Substitutions in a nanobody against a bacterial DUF523 domain-containing protein

The target was a bacterial DUF523 domain-containing protein: MITVSACLCGVNCRYDGRNSYHNALMEKLASEDFLPVCPEVLGGLSVPRTPARIIGGTGYNVLKGTARVINDKGRDVTGAFLKGAFAVLAILQEHSVSRCYVKDKSPSCGFGKGSLANNRITGVCSALLDQKGIQVIEIPSEK

The starting nanobody was: DVQLQASGGGSVQAGGSLRLSCVASQNISDFFLMGWYRQVPGSQRERVALIIENFIKYAGSVEGRFTISRDNAKNSIYLQMNNLKPEDSAVYYCRAYGIGSYWGQGTQVTVSS

This is the structural model for those sequences.
Amino acid sequence: MITVSACLCGVNCRYDGRNSYHNALMEKLASEDFLPVCPEVLGGLSVPRTPARIIGGTGYNVLKGTARVINDKGRDVTGAFLKGAFAVLAILQEHSVSRCYVKDKSPSCGFGKGSLANNRITGVCSALLDQKGIQVIEIPSEK
Amino acid sequence: DVQLQASGGGSVQAGGSLRLSCVASQNISDFFLMGWYRQVPGSQRERVALIIENFIKYAGSVEGRFTISRDNAKNSIYLQMNNLKPEDSAVYYCRAYGIGSYWGQGTQVTVSS
């Protein structure tokens, strides 16, 4: 079984209440058994919600306690991001998932491990899954 | 804390129909994902259908025959099962994902050939 960031599947779970439906990925996975997940909603955050970003590092630093996730109104939402990341991990472990597709440029789902590009983000959830040996595949937005 | 009550199972001849209901103890809009699973004794639970807001996905073996739906006002999801086959015989469970993961009690479906 595979998991996919829910917004890539057309679920309206983005911070603005929209989705990021990815035509090529959905065609590729048309006959696959996959489960949509959204770490931010699973962590108790609403739709819509105030956008957030990681302050003080990457998702790996958030997991260590040396960075935080702060929304655009200055509220600390680190707890919700961590709760959501562990909720996703629990789902993946229950279904013996070893591979997941994640949206780029997300403080939860971005995965820029090993990249020297300055615009790449490794989100809290993707960092956790990577540390647990789950293959994380980042899907860039369609043009 | 969260309770899911599944009902509507029973015995039916092949080709018949049944409608399963699952009532939640809280607003189903608070869950990210809800769905139906089934289990034959000695096997692991199999996902039959899932619903997330405007997204629905079925197992290939039931697509075209089963329909999942939700009614937020009644805190319920449903599974309409048409053209039932003996291989659809199982205990059916509803499930919800939110901050936690929850299972309903099973309801038995038996399809006679």

All structures and outcomes described here were predicted by computation, and none was tested experimentally.

The first variant made F32Y and K57N in the starting nanobody. Phe32, in CDR1, lay against target Ala6, Pro36, Val37, Cys38, Val41 and Leu42; Lys57, in CDR2, touched target Phe34 and hydrogen-bonded to the backbone of target Glu32. The pair was predicted to worsen binding greatly, so the start remained the incumbent, the best design so far and the parent of the next variant. No reliable pose emerged to show which substitution was responsible.

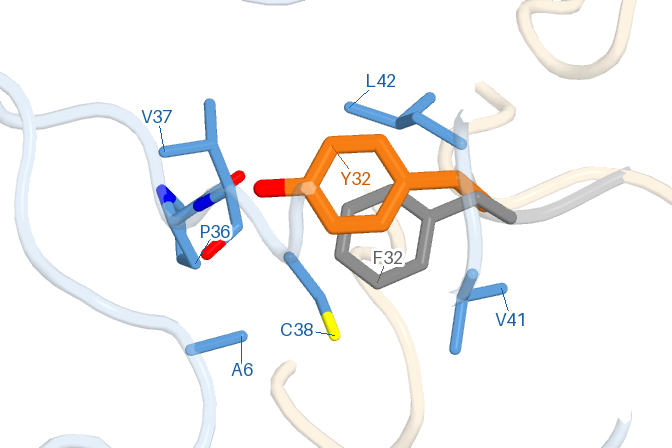
F32Y laid onto the incumbent's pose near target Pro36, Cys38 and Leu42, with the old side chain gray, the new orange and target residues blue. Here and below, any dashes link polar atoms that lie close in one sampled model; some don't hold up in repeat predictions, and the text doesn't count them.

Next came F55Y and G98S. Phe55, in CDR2, rested on target Cys9, Val11, Phe34 and Pro36, while Gly98, in CDR3, grazed target Leu42. Predicted binding was looser than the incumbent's. The pose was uncertain, but either new hydroxyl may have suited its nonpolar surroundings poorly.

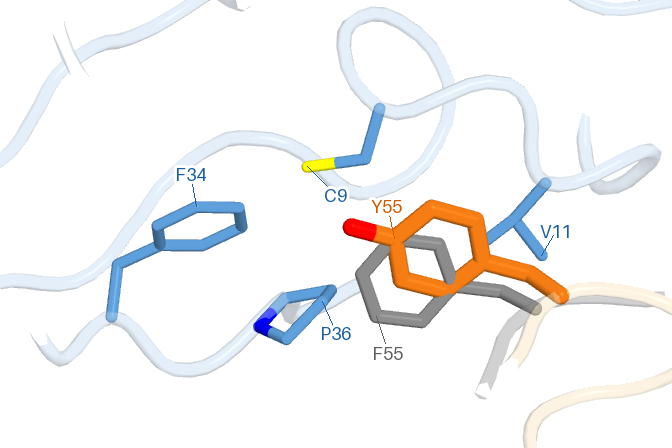
F55Y beside target Cys9, Val11, Phe34 and Pro36.

L33V and Y97N altered Leu33, which contacted target Leu35, and Tyr97, which contacted target Ile91. Assessed against the target, the variant showed a large loss in computed affinity. It could not be placed reliably; both shorter side chains may have given up hydrophobic contact.

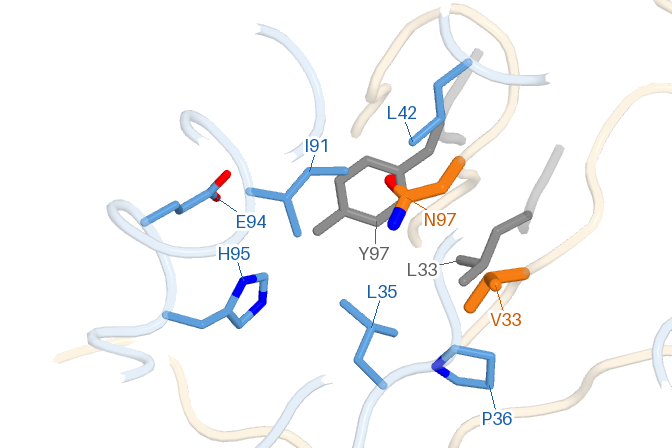
Y97N and L33V with target Leu35, Pro36 and Ile91.

F55I and Y97L replaced the rings lying on the target's Phe34 patch and Ile91, respectively. Together they were expected to worsen binding. No dependable pose was found, although the result suggested that hydrophobicity alone could not replace at least one of the rings.

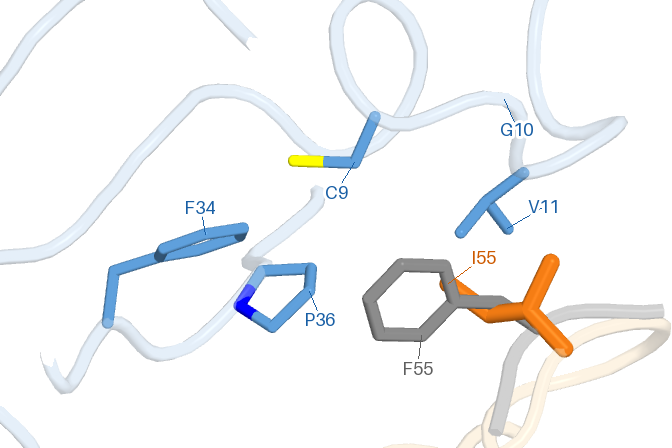
F55I among target Cys9, Val11, Phe34 and Pro36.

F32L changed only the ring that sat against target Ala6 and the stretch from Pro36 to Leu42. Modelled binding was far looser than the incumbent's. The complex was left unresolved, and leucine probably covered this broad patch less well than an aromatic ring.

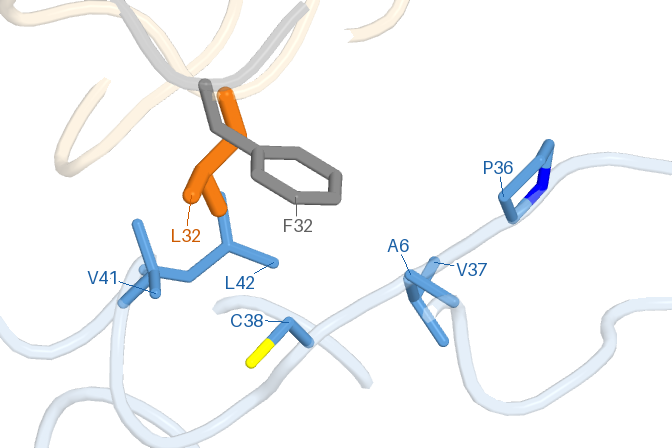
F32L laid onto the incumbent's pose, with target Ala6, Pro36, Val41 and Leu42.

Y97N was then made alone, removing the ring from target Ile91. The result was a loss in predicted affinity. The pose was again uncertain, but a small polar amide would be a poor partner for isoleucine. The earlier pairing with L33V had fared worse, suggesting that shortening the binder's Leu33 carried its own cost.

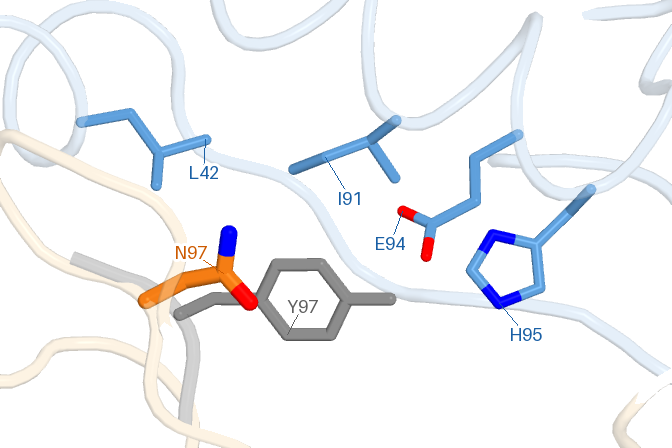
Y97N near target Leu42, Ile91, Glu94 and His95.

F32W and F55Q replaced the two phenylalanines that shared target Pro36. This combination was predicted to weaken binding. With no trustworthy pose, crowding by tryptophan could not be distinguished from a polar mismatch by glutamine.

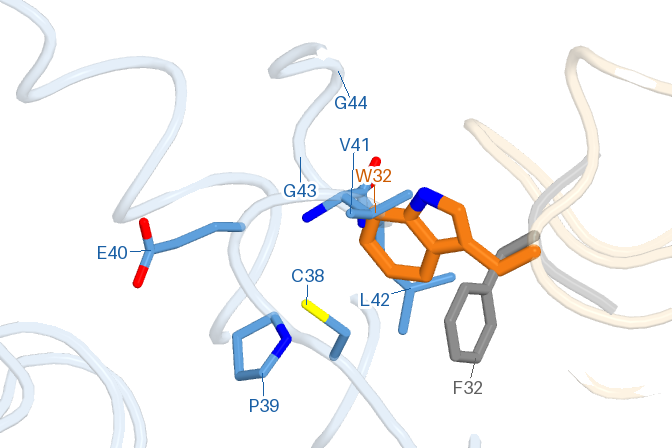
F32W laid onto the incumbent's pose, beside target Cys38 through Gly44.

I52M and K57A both fell in CDR2, where Ile52 touched target Val11 and Pro36, and Lys57 reached target Glu32 and Phe34. Binding was expected to be much looser than the incumbent's. No clear arrangement emerged. Alanine could not supply lysine's hydrogen bond, though methionine may also have fitted badly.

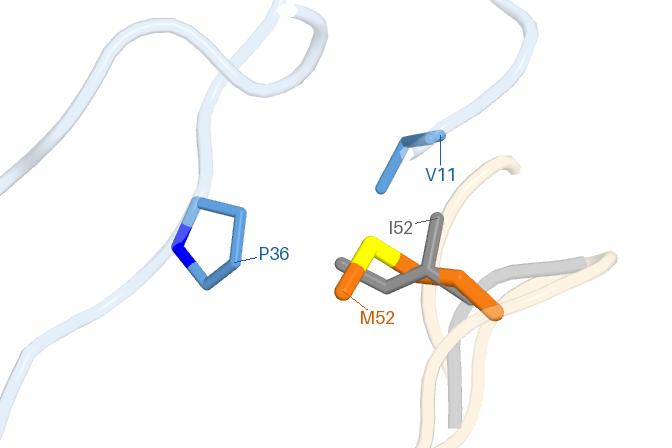
I52M laid onto the incumbent's pose, with target Val11 and Pro36.

F55K exchanged the ring on target Cys9, Val11, Phe34 and Pro36 for lysine. Computed affinity fell sharply. The nanobody found no convincing position, plausibly because a charged group is costly to bury on a nonpolar surface.

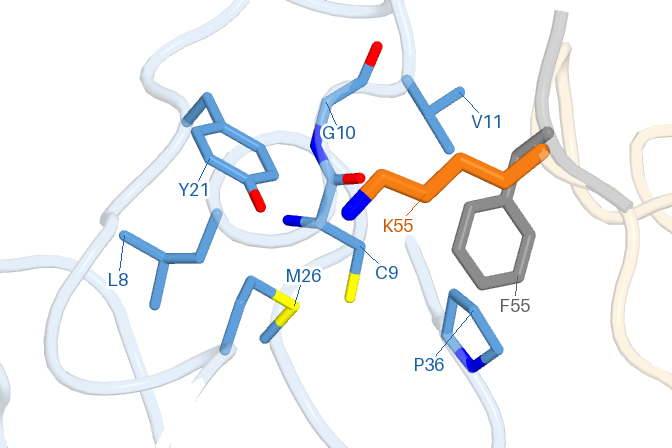
F55K laid onto the incumbent's pose, near target Cys9, Val11, Tyr21 and Pro36.

I99A and S101T changed CDR3, where Ile99 lay on target Gly44 and Ser101 brushed target Glu94. The pair was predicted to worsen binding. The pose was too uncertain for contacts to explain why.

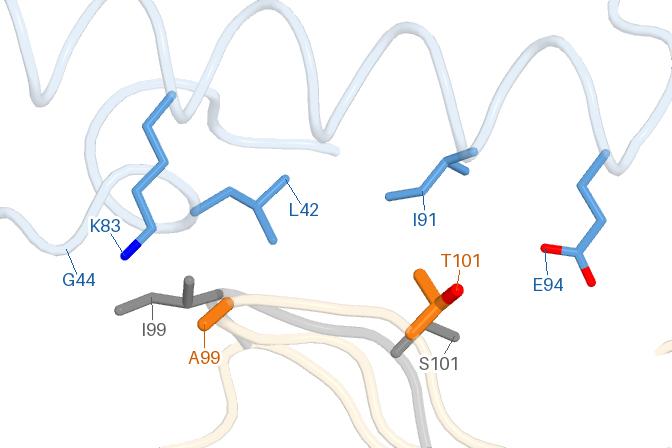
I99A and S101T with target Leu42, Gly44 and Glu94.

L50Y and I99T replaced Leu50, in light contact with target Leu35 and Pro36, and Ile99, on target Gly44. Predicted binding was tighter, and this variant became the incumbent. Tyr50 settled against target Leu35 and Pro36 and hydrogen-bonded to the backbone of target Phe34, while the binder's Arg47 lost its bond to that backbone. Thr99 only skimmed target Leu42, Gly44 and Lys83. Either the added contact at 50 or the smaller residue at 99 could have helped.

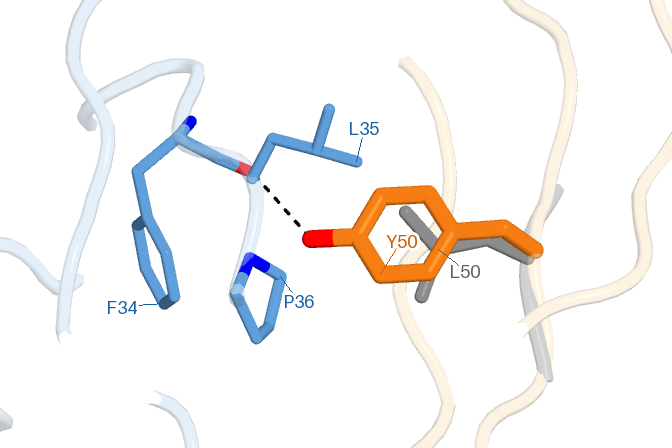
L50Y beside target Phe34, Leu35 and Pro36.

R95D reversed the charge of Arg95, which formed a salt bridge from CDR3 to target Glu94. The variant showed a large loss in computed affinity. It had no reliable pose, as might follow from turning an attraction into repulsion between two carboxylates.

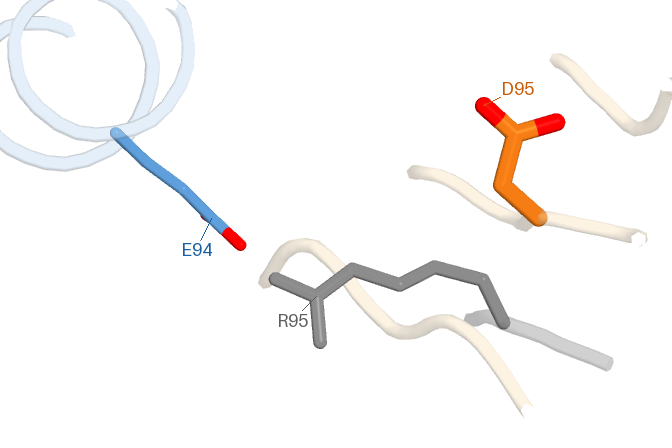
R95D with target Glu94.

F32Y was paired with I52A. Phe32 occupied the patch around target Pro36 and Cys38, and Ile52 touched target Val11 and Pro36. The substitutions were predicted to improve binding, and both were carried forward. Tyr32 kept most of the ring's packing, reached target Val11 and hydrogen-bonded to the backbones of target Pro36 and Cys38. Ala52 retained only the Val11 contact, and the binder's Lys57 gained a bond to the backbone of target Ala30. Alanine may have made room for the hydroxyl, so the first variant's loss could have reflected either crowding by Ile52 or the removal of Lys57.

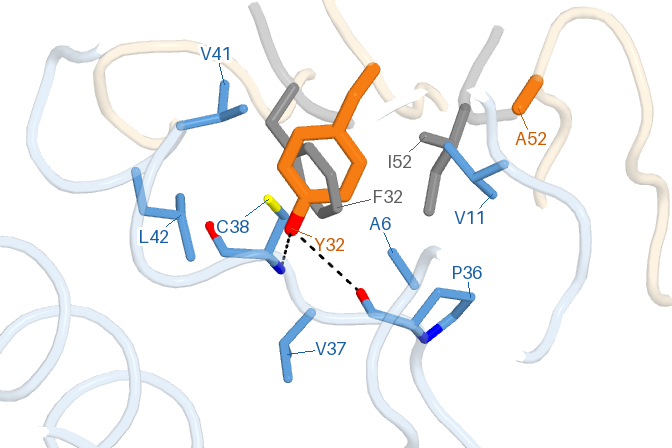
F32Y and I52A with target Val11, Pro36, Cys38 and Leu42.

Y32L and T99H replaced that tyrosine, bonded to the target backbone, and Thr99, which now rested on target Gly44. Modelled binding was far looser than the incumbent's. Leu32 touched only target Cys13, Val37 and Cys38, without the hydrogen bonds. His99 stayed on target Gly44, but the binder's Gly98 lost its backbone bond to target Leu42. The earlier F32L result made leucine the likelier cause, without clearing histidine.

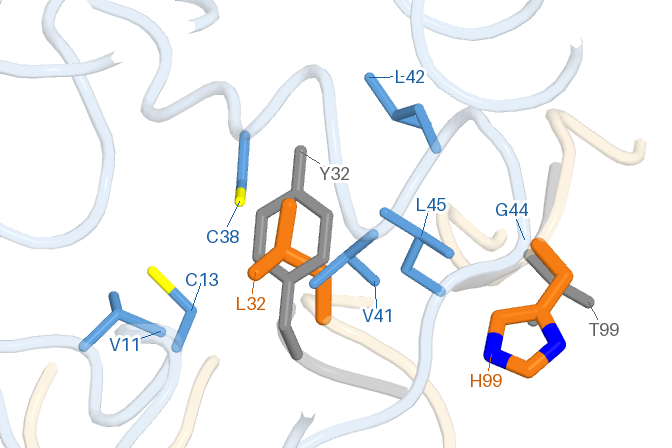
Y32L and T99H near target Cys13, Cys38, Leu42 and Gly44.

Y50K and N54D changed Tyr50, lying on target Leu35 and Pro36, and Asn54, hydrogen-bonded to target Asn12. Predicted affinity dropped steeply. No credible pose remained; a charge beside nonpolar residues may have been unfavorable, but neither substitution was tested alone.

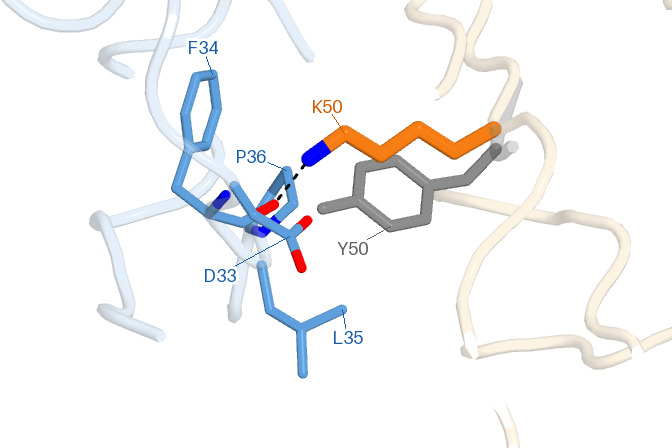
Y50K beside target Asp33, Phe34, Leu35 and Pro36.

N54G and Y97G removed the side chains of Asn54, bonded to target Asn12, and Tyr97, resting on target Leu35 and Ile91. The pair was expected to worsen binding greatly. Gly54 made no lasting contact, Gly97 merely grazed target Glu94 and His95, and the nanobody shifted, costing its Tyr32 the bond to target Cys38. One or both side chains probably helped hold the orientation.

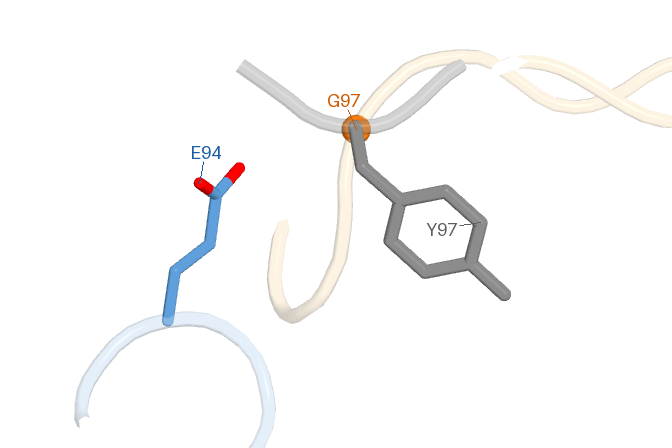
Y97G near target Glu94, with the incumbent laid onto the new pose.

T99A trimmed the residue lying on target Gly44. Predicted binding was tighter, and the variant became the incumbent. Ala99 made only glancing contact with target Val41, Leu42 and Gly44, so added packing did not explain the gain. A small side chain without a hydroxyl may have been easier to accommodate. This cast some suspicion on S101T in the earlier pairing with I99A, although the background differed.

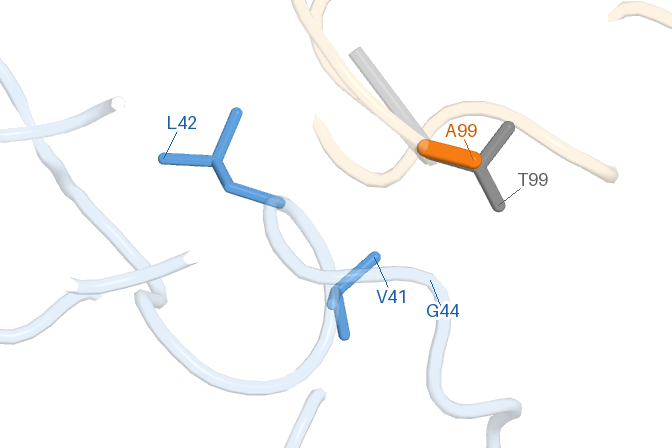
T99A with target Val41, Leu42 and Gly44.

Y50L restored leucine where Tyr50 touched target Pro36 and bonded to the backbone of target Phe34. The variant showed a gain in computed affinity and was kept. Leu50 lay against target Leu35 without the hydrogen bond, so the contacts offered no clear explanation. Perhaps the bond had not repaid the cost of removing water from the hydroxyl. The earlier gain with L50Y may have come from I99T, or later substitutions may have changed the preference at 50.

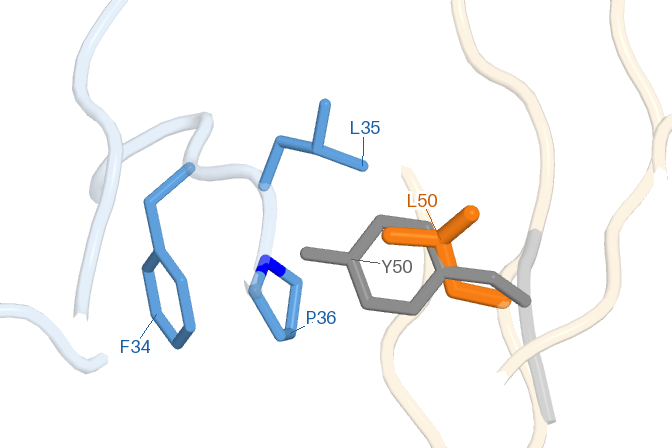
Y50L beside target Phe34, Leu35 and Pro36.

This last incumbent was the best design overall and was predicted to bind far better than the start, from which it differed by F32Y, I52A and I99A: DVQLQASGGGSVQAGGSLRLSCVASQNISDFYLMGWYRQVPGSQRERVALIAENFIKYAGSVEGRFTISRDNAKNSIYLQMNNLKPEDSAVYYCRAYGAGSYWGQGTQVTVSS

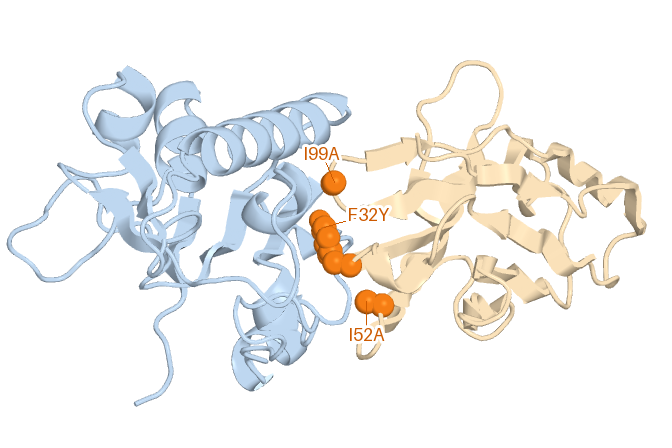
The final complex, with the target pale blue, the binder pale orange and side chains that differ from the start as orange spheres.

Against this target, the predictions favored three aromatic binder residues on largely nonpolar surfaces: Tyr32, which also bonded to the backbones of target Pro36 and Cys38; Phe55, on target Cys9, Val11, Phe34 and Pro36; and Tyr97, on target Leu35 and Ile91. Around them, the preferred binder residues were leucine at 33 and 50, alanine at 99 and, in company with Tyr32, alanine at 52. They also favored keeping the positive charge of Arg95 opposite target Glu94. Other polar links persisted without being tested singly: Arg47 to target Asp33, Asn54 to target Asn12, Lys57 to the backbones of target Ala30 and Glu32, and the CDR3 backbone to target Leu42. The clearest things to avoid in the binder were leucine at 32, lysine at 55, aspartate at 95 and a small polar residue at 97.